# Antibody variants against a DUF1653 domain-containing protein

The target is a DUF1653 domain-containing protein from the Terrabacteria group: MREIEENKTYRHFKGNVYKVLFIGNDSEKTDENGNPVKVVIYKSNHDGKIWVRPYDNFISKVDKEKYPSAEQEYRFEMVD

The starting antibody Fv, with heavy (HC) and light (LC) chains each numbered sequentially: VH: DVQLQESGPSLVKPSQTLSLTCSVTGDSVTTNGWSWIRKFPGNRLEYMGYVNDEGNSYYNPSLKSRISITRDTSKNQYYLDLNSVTTEDTATYYCANRLLYYWGQGTLVTVSA VL: DIVLTQSPATLSVTPGNSVSLSCRASQSVASLLHWYQQKSHESPRLLIKAASTLASGIPSRFSGSGSGTDFTLSINSVETEDFGMYFCQQSFNWPLTFGGGTKLEIK

Folding the sequences together gives this model.
């Protein structure tokens, strides 16, 4: 299982580059074990916009049926 | 395999709009991003911009007021429009995927009175 | 914009010898530095992605190294088919930028 590191730079498989700022907890959602759903807060190198998505989505693999020409295995891959 | 083919005029007069088409086979314009790049005389390459898989376009700031990149999902094509051209826009124009792994053959466009 | 400076501008080599081409970035691009070859009358061809990963179908005599600001493309035992232009390109920041190129020519 992959571990995401704060303050590291990741490339999205579509080509945009982001810096992970924080790993946080969703204040209103829990997982099947009763723990808060983890989220990744990250910043675009393109325009500086700050985004959030669920941790499990951030570490997930590219859907190669939907994106058959994608060469990156994971949706986000560390570059530093 | 992904294949890209540029088409359009080879000669454009100054102040007119340069319009090019890229035809994509082997992938969909709706599942990937697609770029335009140009190579000037003297071997200088410039990344012009791209349209993403959602149809949103992003442009090199050096061209922002003059450039438009659009797509037609029914034809699996995307387009470059460059307004108000000058002789300095004479270049070989390439289409490519967003990551620049696959390139078209290139088309020379000369801007001349 | 991130400026990529390639050196030398022209490199003359006898086939069979090895060469290294330099690309220096004006600021860190992490590992997001890519190398392309362009022969006369052809489109650019990806050689190395992400500093050191050999692209599909590229001979193993090509290799890349570096991170941050200093990058090297190495060609071990240059073959006659290797002569042409070589460009580096960064994908770390917008807009994407290319180096000015190195011409590899027969000595």
């Amino acid at each position: 299982m992959r571990e995401i590191e704060e303050n590291k730079t990741y490339r999205h498989f579509k080509g945009n580059v982001y810096k992970v700022l924080f790993i946080g907890n969703d204040s209103e959602k829990t997982d099947e074990n009763g723990n808060p759903v983890k989220v990744v807060i990250y910043k675009s190198n393109h325009d500086g916009k700050i985004w959030v998505r669920p941790y499990d989505n951030f570490i997930s693999k590219v859907d190669k049926e939907k994106y058959p020409s994608a060469e990156q295995e994971y949706r986000f891959e560390m570059v530093d | 395999d992904v294949q890209l083919q540029e088409s359009g005029p080879s000669l454009v007069k100054p102040s007119q709009t340069l319009s090019l088409t890229c035809s994509v086979t082997g992938d969909s314009v709706t599942t990937n991003g697609w770029s335009w790049i140009r190579k000037f005389p003297g071997n200088r390459l410039e990344y012009m911009g791209y349209v993403n898989d959602e149809g949103n376009s992003y442009y090199n700031p050096s061209l922002k007021s003059r450039i438009s990149i659009t797509r037609d999902t029914s034809k699996n094509q995307y387009y470059l429009d460059l307004n108000s051209v000058t002789t300095e826009d004479t270049a070989t124009y390439y289409c490519a995927n967003r990551l620049l792994y696959y390139w078209g053959q290139g088309t020379l466009v000369t801007v001349s009175a | 914009d991130i400026v990529l400076t390639q050196s030398p501008a022209t490199l003359s080599v006898t086939p069979g010898n090895s060469v290294s081409l330099s690309c220096r970035a004006s600021q860190s691009v992490a590992s997001l530095l890519h190398w392309y070859q362009q022969k006369s009358h052809e489109s650019p061809r990806l050689l190395i992605k992400a500093a050191s990963t050999l692209a599909s179908g590229i001979p193993s005599r090509f290799s890349g190294s570096g991170s941050g600001t200093d990058f090297t493309l190495s060609i071990n035992s240059v073959e006659t088919e290797d002569f042409g232009m070589y460009f580096c390109q960064q994908s770390f920041n917008w807009p994407l930028t290319f180096g000015g190129g190195t011409k590899l020519e027969i000595k």

Every structure and outcome here is computed, and none is measured.

Variant 1. HC Y50D replaces a tyrosine that hydrogen-bonds to target N16, and LC S91R replaces a serine that grazes target V17. The pair ranks worse than the starting design, which remains the incumbent. The aspartate holds no steady contact, probably being too short, and the arginine still only grazes target V17. New hydrogen bonds from HC R98 and HC Y101 evidently do not compensate.

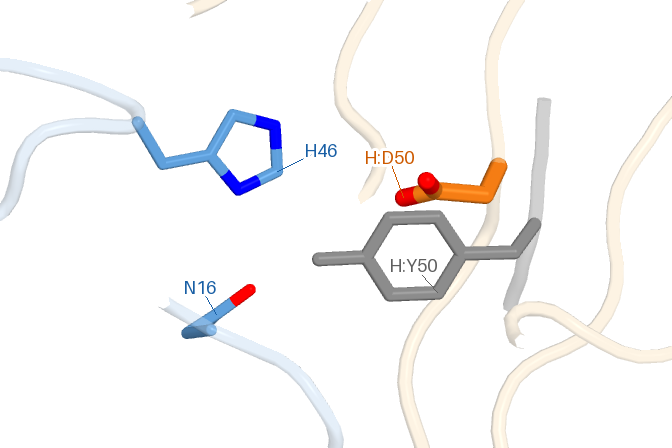
HC Y50D near target N16 and H46, with the old side chain gray, the new one orange and target residues blue. Each close-up shows one of several predicted models, with close polar atoms joined by dashes; the discussion ignores those that don't recur across predictions.

Variant 2. HC T31D and LC W94Y change residues that rest against target Y67 and H46, respectively. Predicted affinity decreases. The tyrosine keeps the histidine contact, but the aspartate scarcely reaches target Y67, and hydrogen bonds to target N16 and N45 disappear elsewhere. A carboxylate may suit an aromatic neighbor less well than threonine does, though either swap could be responsible.

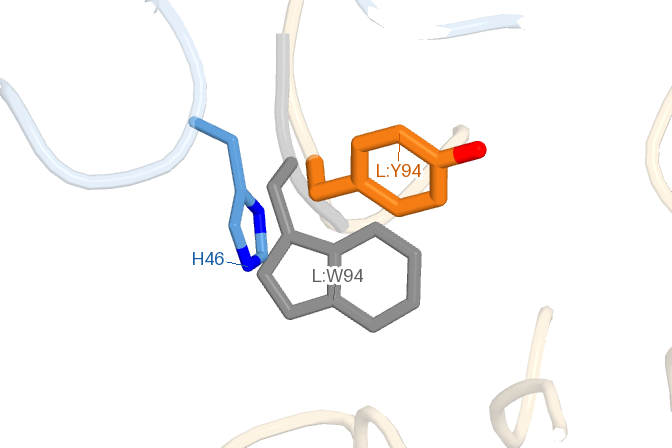
LC W94Y beside target H46.

Variant 3. HC R98D and HC Y101K alter the third heavy-chain loop, where the arginine lies against target G15 and hydrogen-bonds to target N16, and the tyrosine leans on target E71. The combination is predicted to be damaging. The lysine forms a salt bridge with target E71, but the aspartate merely brushes target K14, and LC S31 loses its bonds to target V79. The new charge pair apparently cannot repay these losses.

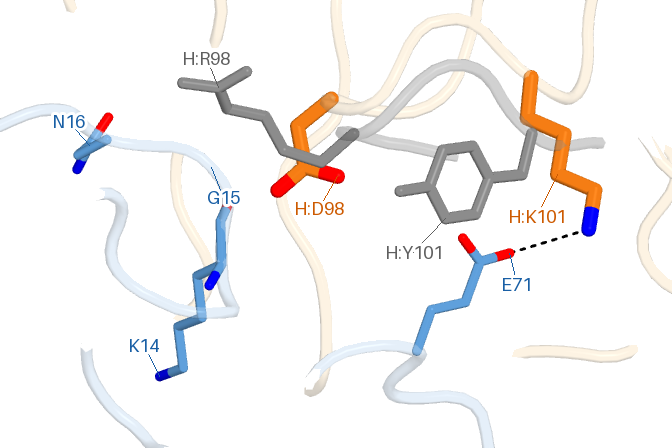
HC R98D and HC Y101K with target K14, G15, N16 and E71.

Variant 4. HC N32H replaces a hydrogen-bond partner of target S69, while LC S91H replaces the serine at the edge of target V17. This variant ranks below the incumbent. HC H32 keeps the bond and packs against target S69 and A70, and LC H91 bonds to the backbone of target G15. These added contacts do not explain the decline.

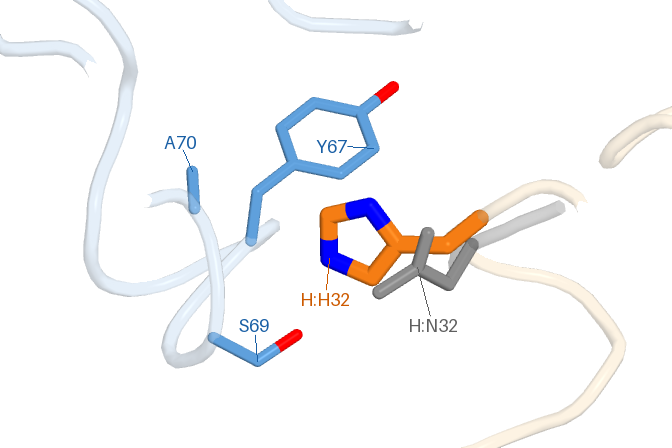
HC N32H with target Y67, S69 and A70.

Variant 5. HC R98S shortens the arginine that meets target G15 and N16, and LC K49G removes a framework lysine paired with target E71. The swaps are predicted to be deleterious. The serine finds a hydrogen bond to the backbone of target K14, while the glycine has no lasting contact. The cost may lie in the arginine's lost reach, the missing salt bridge, or both.

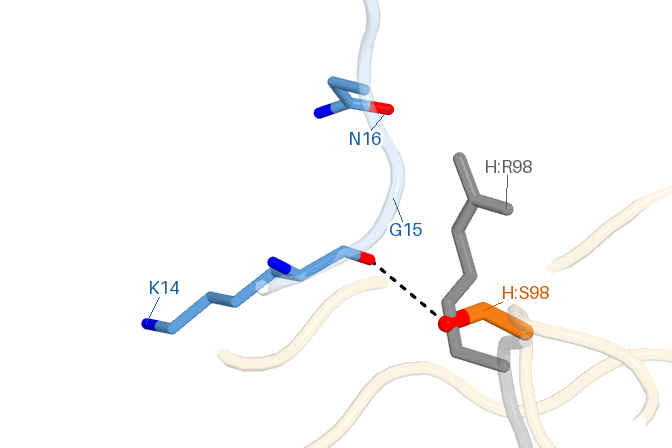
HC R98S with target K14, G15 and N16.

Variant 6. HC D27Y and HC Y50I replace hydrogen-bond partners of target S69 and N16, respectively. Predicted affinity decreases sharply. The complex cannot be modelled reliably, so the new contacts are unknown. Isoleucine has no hydrogen-bonding side chain, and tyrosine may be too bulky for the aspartate's place.

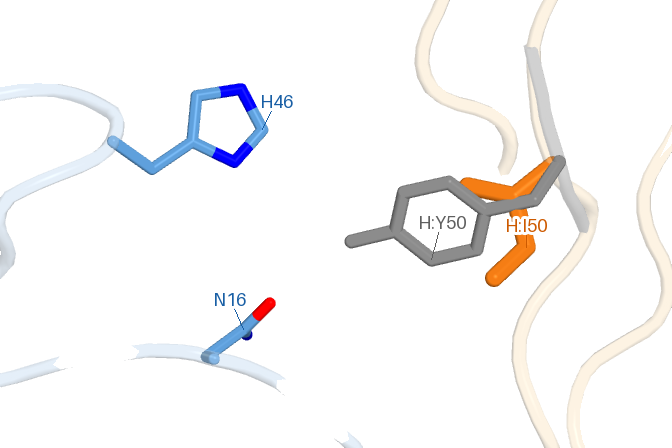
HC Y50I overlaid on the incumbent's pose, near target N16 and H46.

Variant 7. HC L99Y changes a leucine that skims target F13, K14 and G15, and LC L32R changes one nestled against target R11, V17 and V79. The variant ranks far worse, with no dependable binding geometry. One plausible cause is that arginine brings a positive charge to nonpolar valines and a like-charged target arginine, although the larger tyrosine may also interfere.

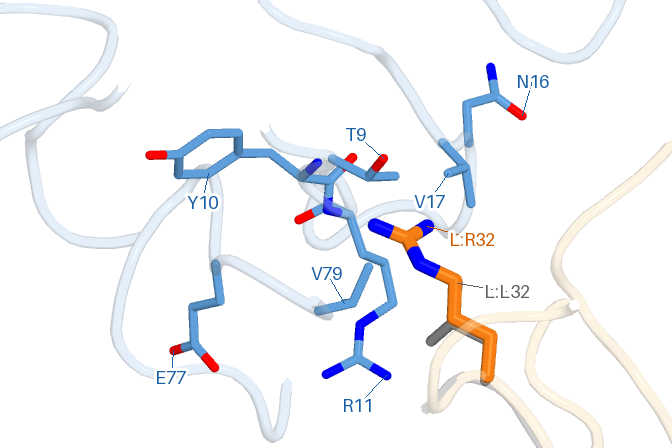
LC L32R overlaid on the incumbent's pose, among target residues including R11, V17 and V79.

Variant 8. LC V29I alters a residue with no steady target contact, and LC W94M replaces the tryptophan against target H46. The pair is predicted to be advantageous and is carried forward in a new incumbent. Methionine maintains the histidine contact, LC F92 now packs against target N45, and HC Y50 gives up its bond to target N16. A flexible side chain may let the third light-chain loop settle more closely, but isoleucine could also help indirectly.

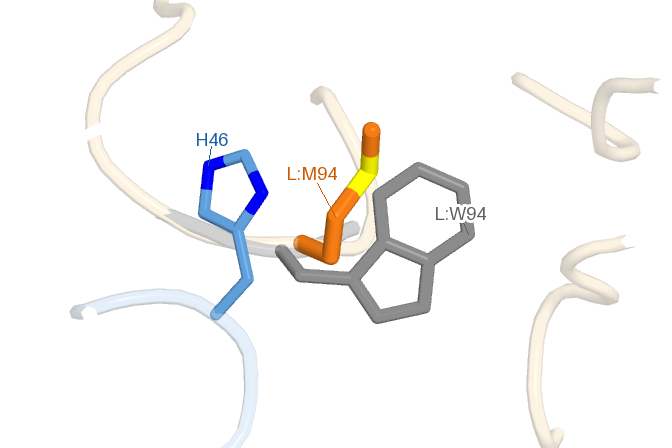
LC W94M beside target H46.

Variant 9. HC L99I changes a leucine that now rests on target R11, and LC N93I replaces an asparagine on the fringe of target N45 and H46. The result ranks worse. HC I99 packs against target E71 instead, and LC I93 stays peripheral. HC T31 and HC Y102 gain packing, while LC F92 loses its packing on target N45. Isoleucine's branching close to the backbone may shift the fit unfavorably.

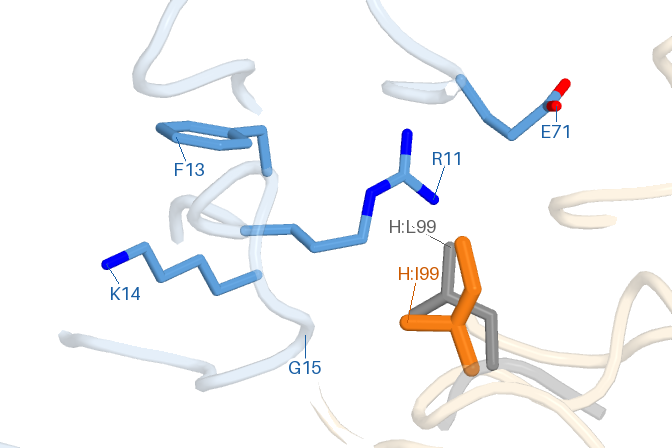
HC L99I with target R11, F13, K14, G15 and E71.

Variant 10. LC L32W replaces the leucine on target V17 and V79, and LC S91E replaces a serine lightly touching target V17 and H46. The combination is predicted to be severely damaging, and no trustworthy pose emerges. Tryptophan may crowd the valines, while glutamate would place a charge beside a nonpolar surface.

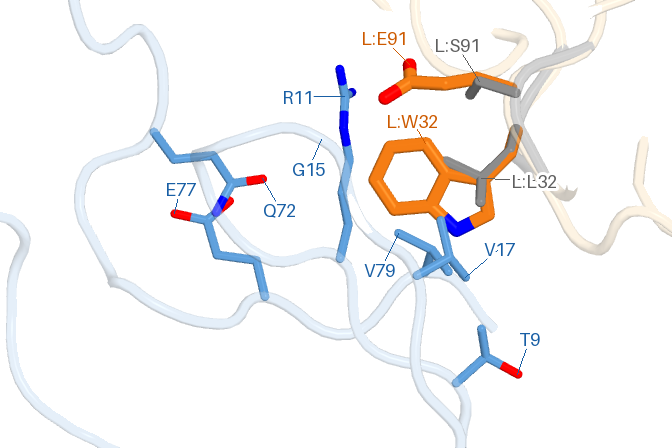
LC L32W and LC S91E overlaid on the incumbent's pose, near target R11, G15, V17 and V79.

Variant 11. HC D27N neutralizes the aspartate bonded to target S69, and LC N93F puts a ring at the margin of target N45 and H46. Predicted affinity decreases. The bond to target S69 fades to a glancing contact and LC F93 remains marginal, although LC F92 gains packing on target T9 and V17. An amide probably accepts the serine's hydrogen bond less strongly than a carboxylate does.

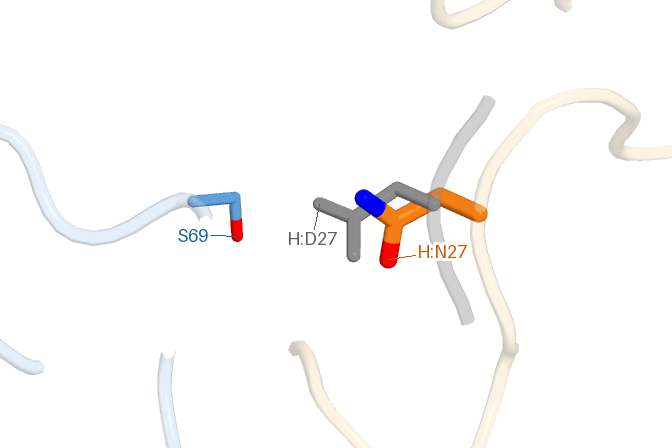
HC D27N beside target S69.

Variant 12. LC L32R, at the contact with target V17 and V79, is joined by LC N93Y, at the rim by target N45 and H46. This variant ranks far below the incumbent and cannot be placed on the target with confidence. The same outcome with a different partner swap strengthens the inference that arginine is a poor match for the valines.

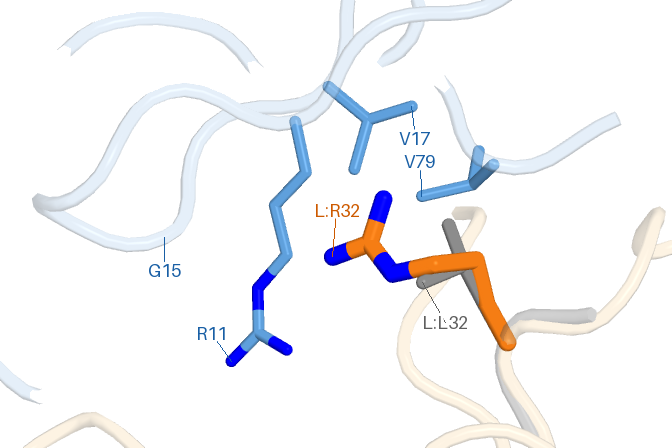
LC L32R overlaid on the incumbent's pose, with target R11, G15, V17 and V79.

Variant 13. HC R98G removes the side chain that meets target G15 and N16, and HC L99Q replaces the leucine on target R11. The pair is predicted to be strongly deleterious. Glycine makes no steady contact, while glutamine bonds to the backbone of target F13 and lies against target K14 and G15. These contacts seem a poor substitute for the arginine's, and glycine may also loosen the loop.

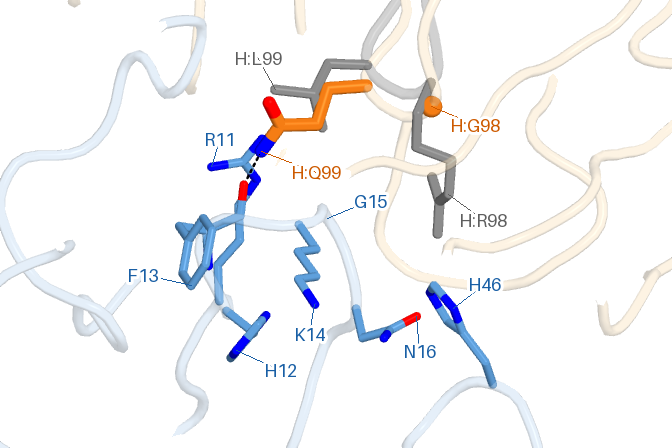
HC R98G and HC L99Q with target R11 through N16 and H46.

Variant 14. HC D27T replaces the partner of target S69. LC S31A changes a serine that bonds to the backbone of target V79 through its hydroxyl and its own backbone. The variant ranks worse. Threonine only brushes target S69, alanine retains just the backbone link, and HC Y102 loses its bond to target E71. The lost hydrogen bonding is a likely cause, though it cannot be apportioned between the swaps.

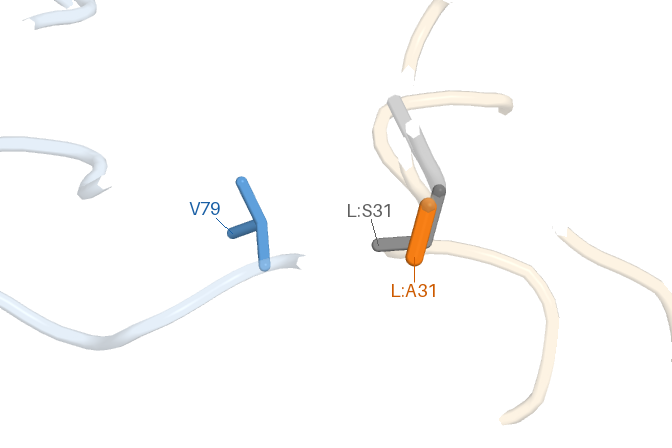
LC S31A beside target V79.

Variant 15. LC L32F changes the leucine against target V17 and V79, and LC F92Q changes the ring against target N45. Predicted affinity decreases steeply, and the modelled pose is too uncertain to read. Phenylalanine is still nonpolar, so shape may matter at LC 32 as much as polarity, but losing the ring at LC 92 could also account for the result.

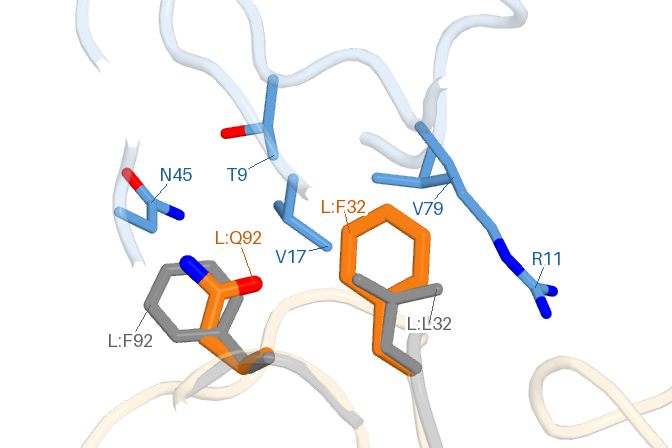
LC L32F and LC F92Q overlaid on the incumbent's pose, near target V17, N45 and V79.

Variant 16. HC Y101S replaces a tyrosine that bonds to target R11 and rests on target E71. LC S31R replaces the serine bonded to the backbone of target V79. The swaps are predicted to be beneficial, and both pass into the incumbent. LC R31 keeps the backbone link, packs against target V79 and bonds to the backbone of target M78. Target E71 now takes hydrogen bonds from HC S101 and HC N97 and packing from HC L99, giving up its bond to HC Y102 and its salt bridge with LC K49. The small serine may let the loop close around the glutamate, while arginine's length extends contact along the target's C-terminal end.

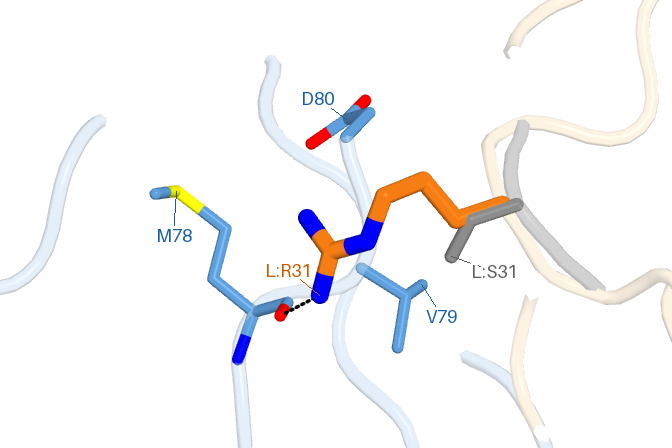
LC S31R with target M78, V79 and D80.

Variant 17. LC A50L enlarges an alanine with no stable target contact, and LC N93D changes an asparagine that grazes target N45. Predicted affinity increases, making this the incumbent. Leucine reaches target R11, plausibly covering the nonpolar stem of its side chain. The aspartate only skims target N45 and H46, so any contribution from it may be electrostatic. Neither swap is tested alone.

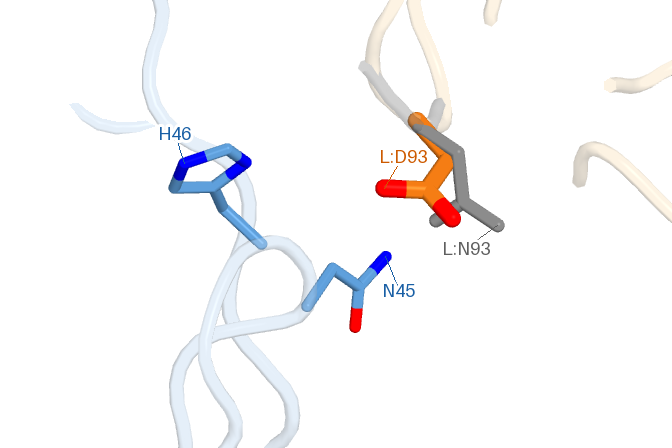
LC N93D beside target N45 and H46.

Variant 18. HC Y102N changes a tyrosine now in faint contact with target E71, and LC L32R replaces the leucine on target V17 and V79. The variant ranks far worse and yields no reliable complex. Since the tyrosine touches the target so little, suspicion again falls on the arginine.

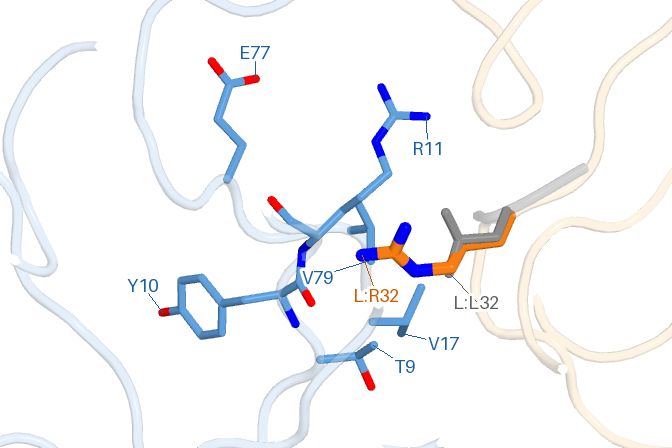
LC L32R overlaid on the incumbent's pose, near target R11, V17, E77 and V79.

The best design overall is variant 17: VH: DVQLQESGPSLVKPSQTLSLTCSVTGDSVTTNGWSWIRKFPGNRLEYMGYVNDEGNSYYNPSLKSRISITRDTSKNQYYLDLNSVTTEDTATYYCANRLLSYWGQGTLVTVSA VL: DIVLTQSPATLSVTPGNSVSLSCRASQSIARLLHWYQQKSHESPRLLIKLASTLASGIPSRFSGSGSGTDFTLSINSVETEDFGMYFCQQSFDMPLTFGGGTKLEIK

It carries HC Y101S together with LC V29I, S31R, A50L, N93D and W94M. It ranks far better than the starting design, and its interface is predicted with confidence.

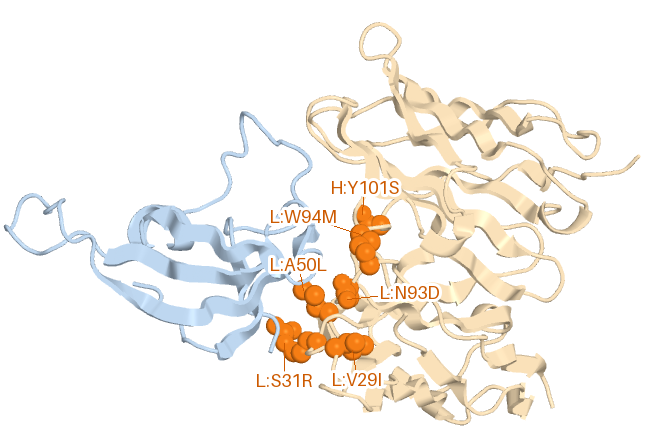
The whole final complex, with the target pale blue, the binder pale orange and side chains that differ from the start as orange spheres.

On the light chain, the predictions favor a compact aliphatic side chain against target V17 and V79, supplied by LC L32. Around it they favor arginine at LC 31 along target M78 to D80, leucine at LC 50 against target R11, phenylalanine at LC 92 against target N45, and a flexible methionine at LC 94 against target H46. Aspartate is accommodated at the peripheral LC 93.

On the heavy chain, they favor well-placed polar groups: the carboxylate of HC D27 at target S69, the long HC R98 across target G15 and N16, and the small donors HC N97 and S101 at target E71, with HC L99 packed alongside. HC D53 pairs with target K14 and HC Y58 rests on target H46, though neither is varied.

Because all swaps come in pairs, lessons about single positions remain inferences. The predictions argue most consistently against arginine or an aromatic ring at LC 32, shortening HC R98, and giving up the carboxylate at HC 27. Variants that enlarge LC S91, put bulky nonpolar or aromatic groups at LC 93, or replace HC Y50 or L99 also rank worse. Added contacts alone are not enough: the favored designs keep LC L32, HC R98 and HC D27 in place and adjust the fit around them.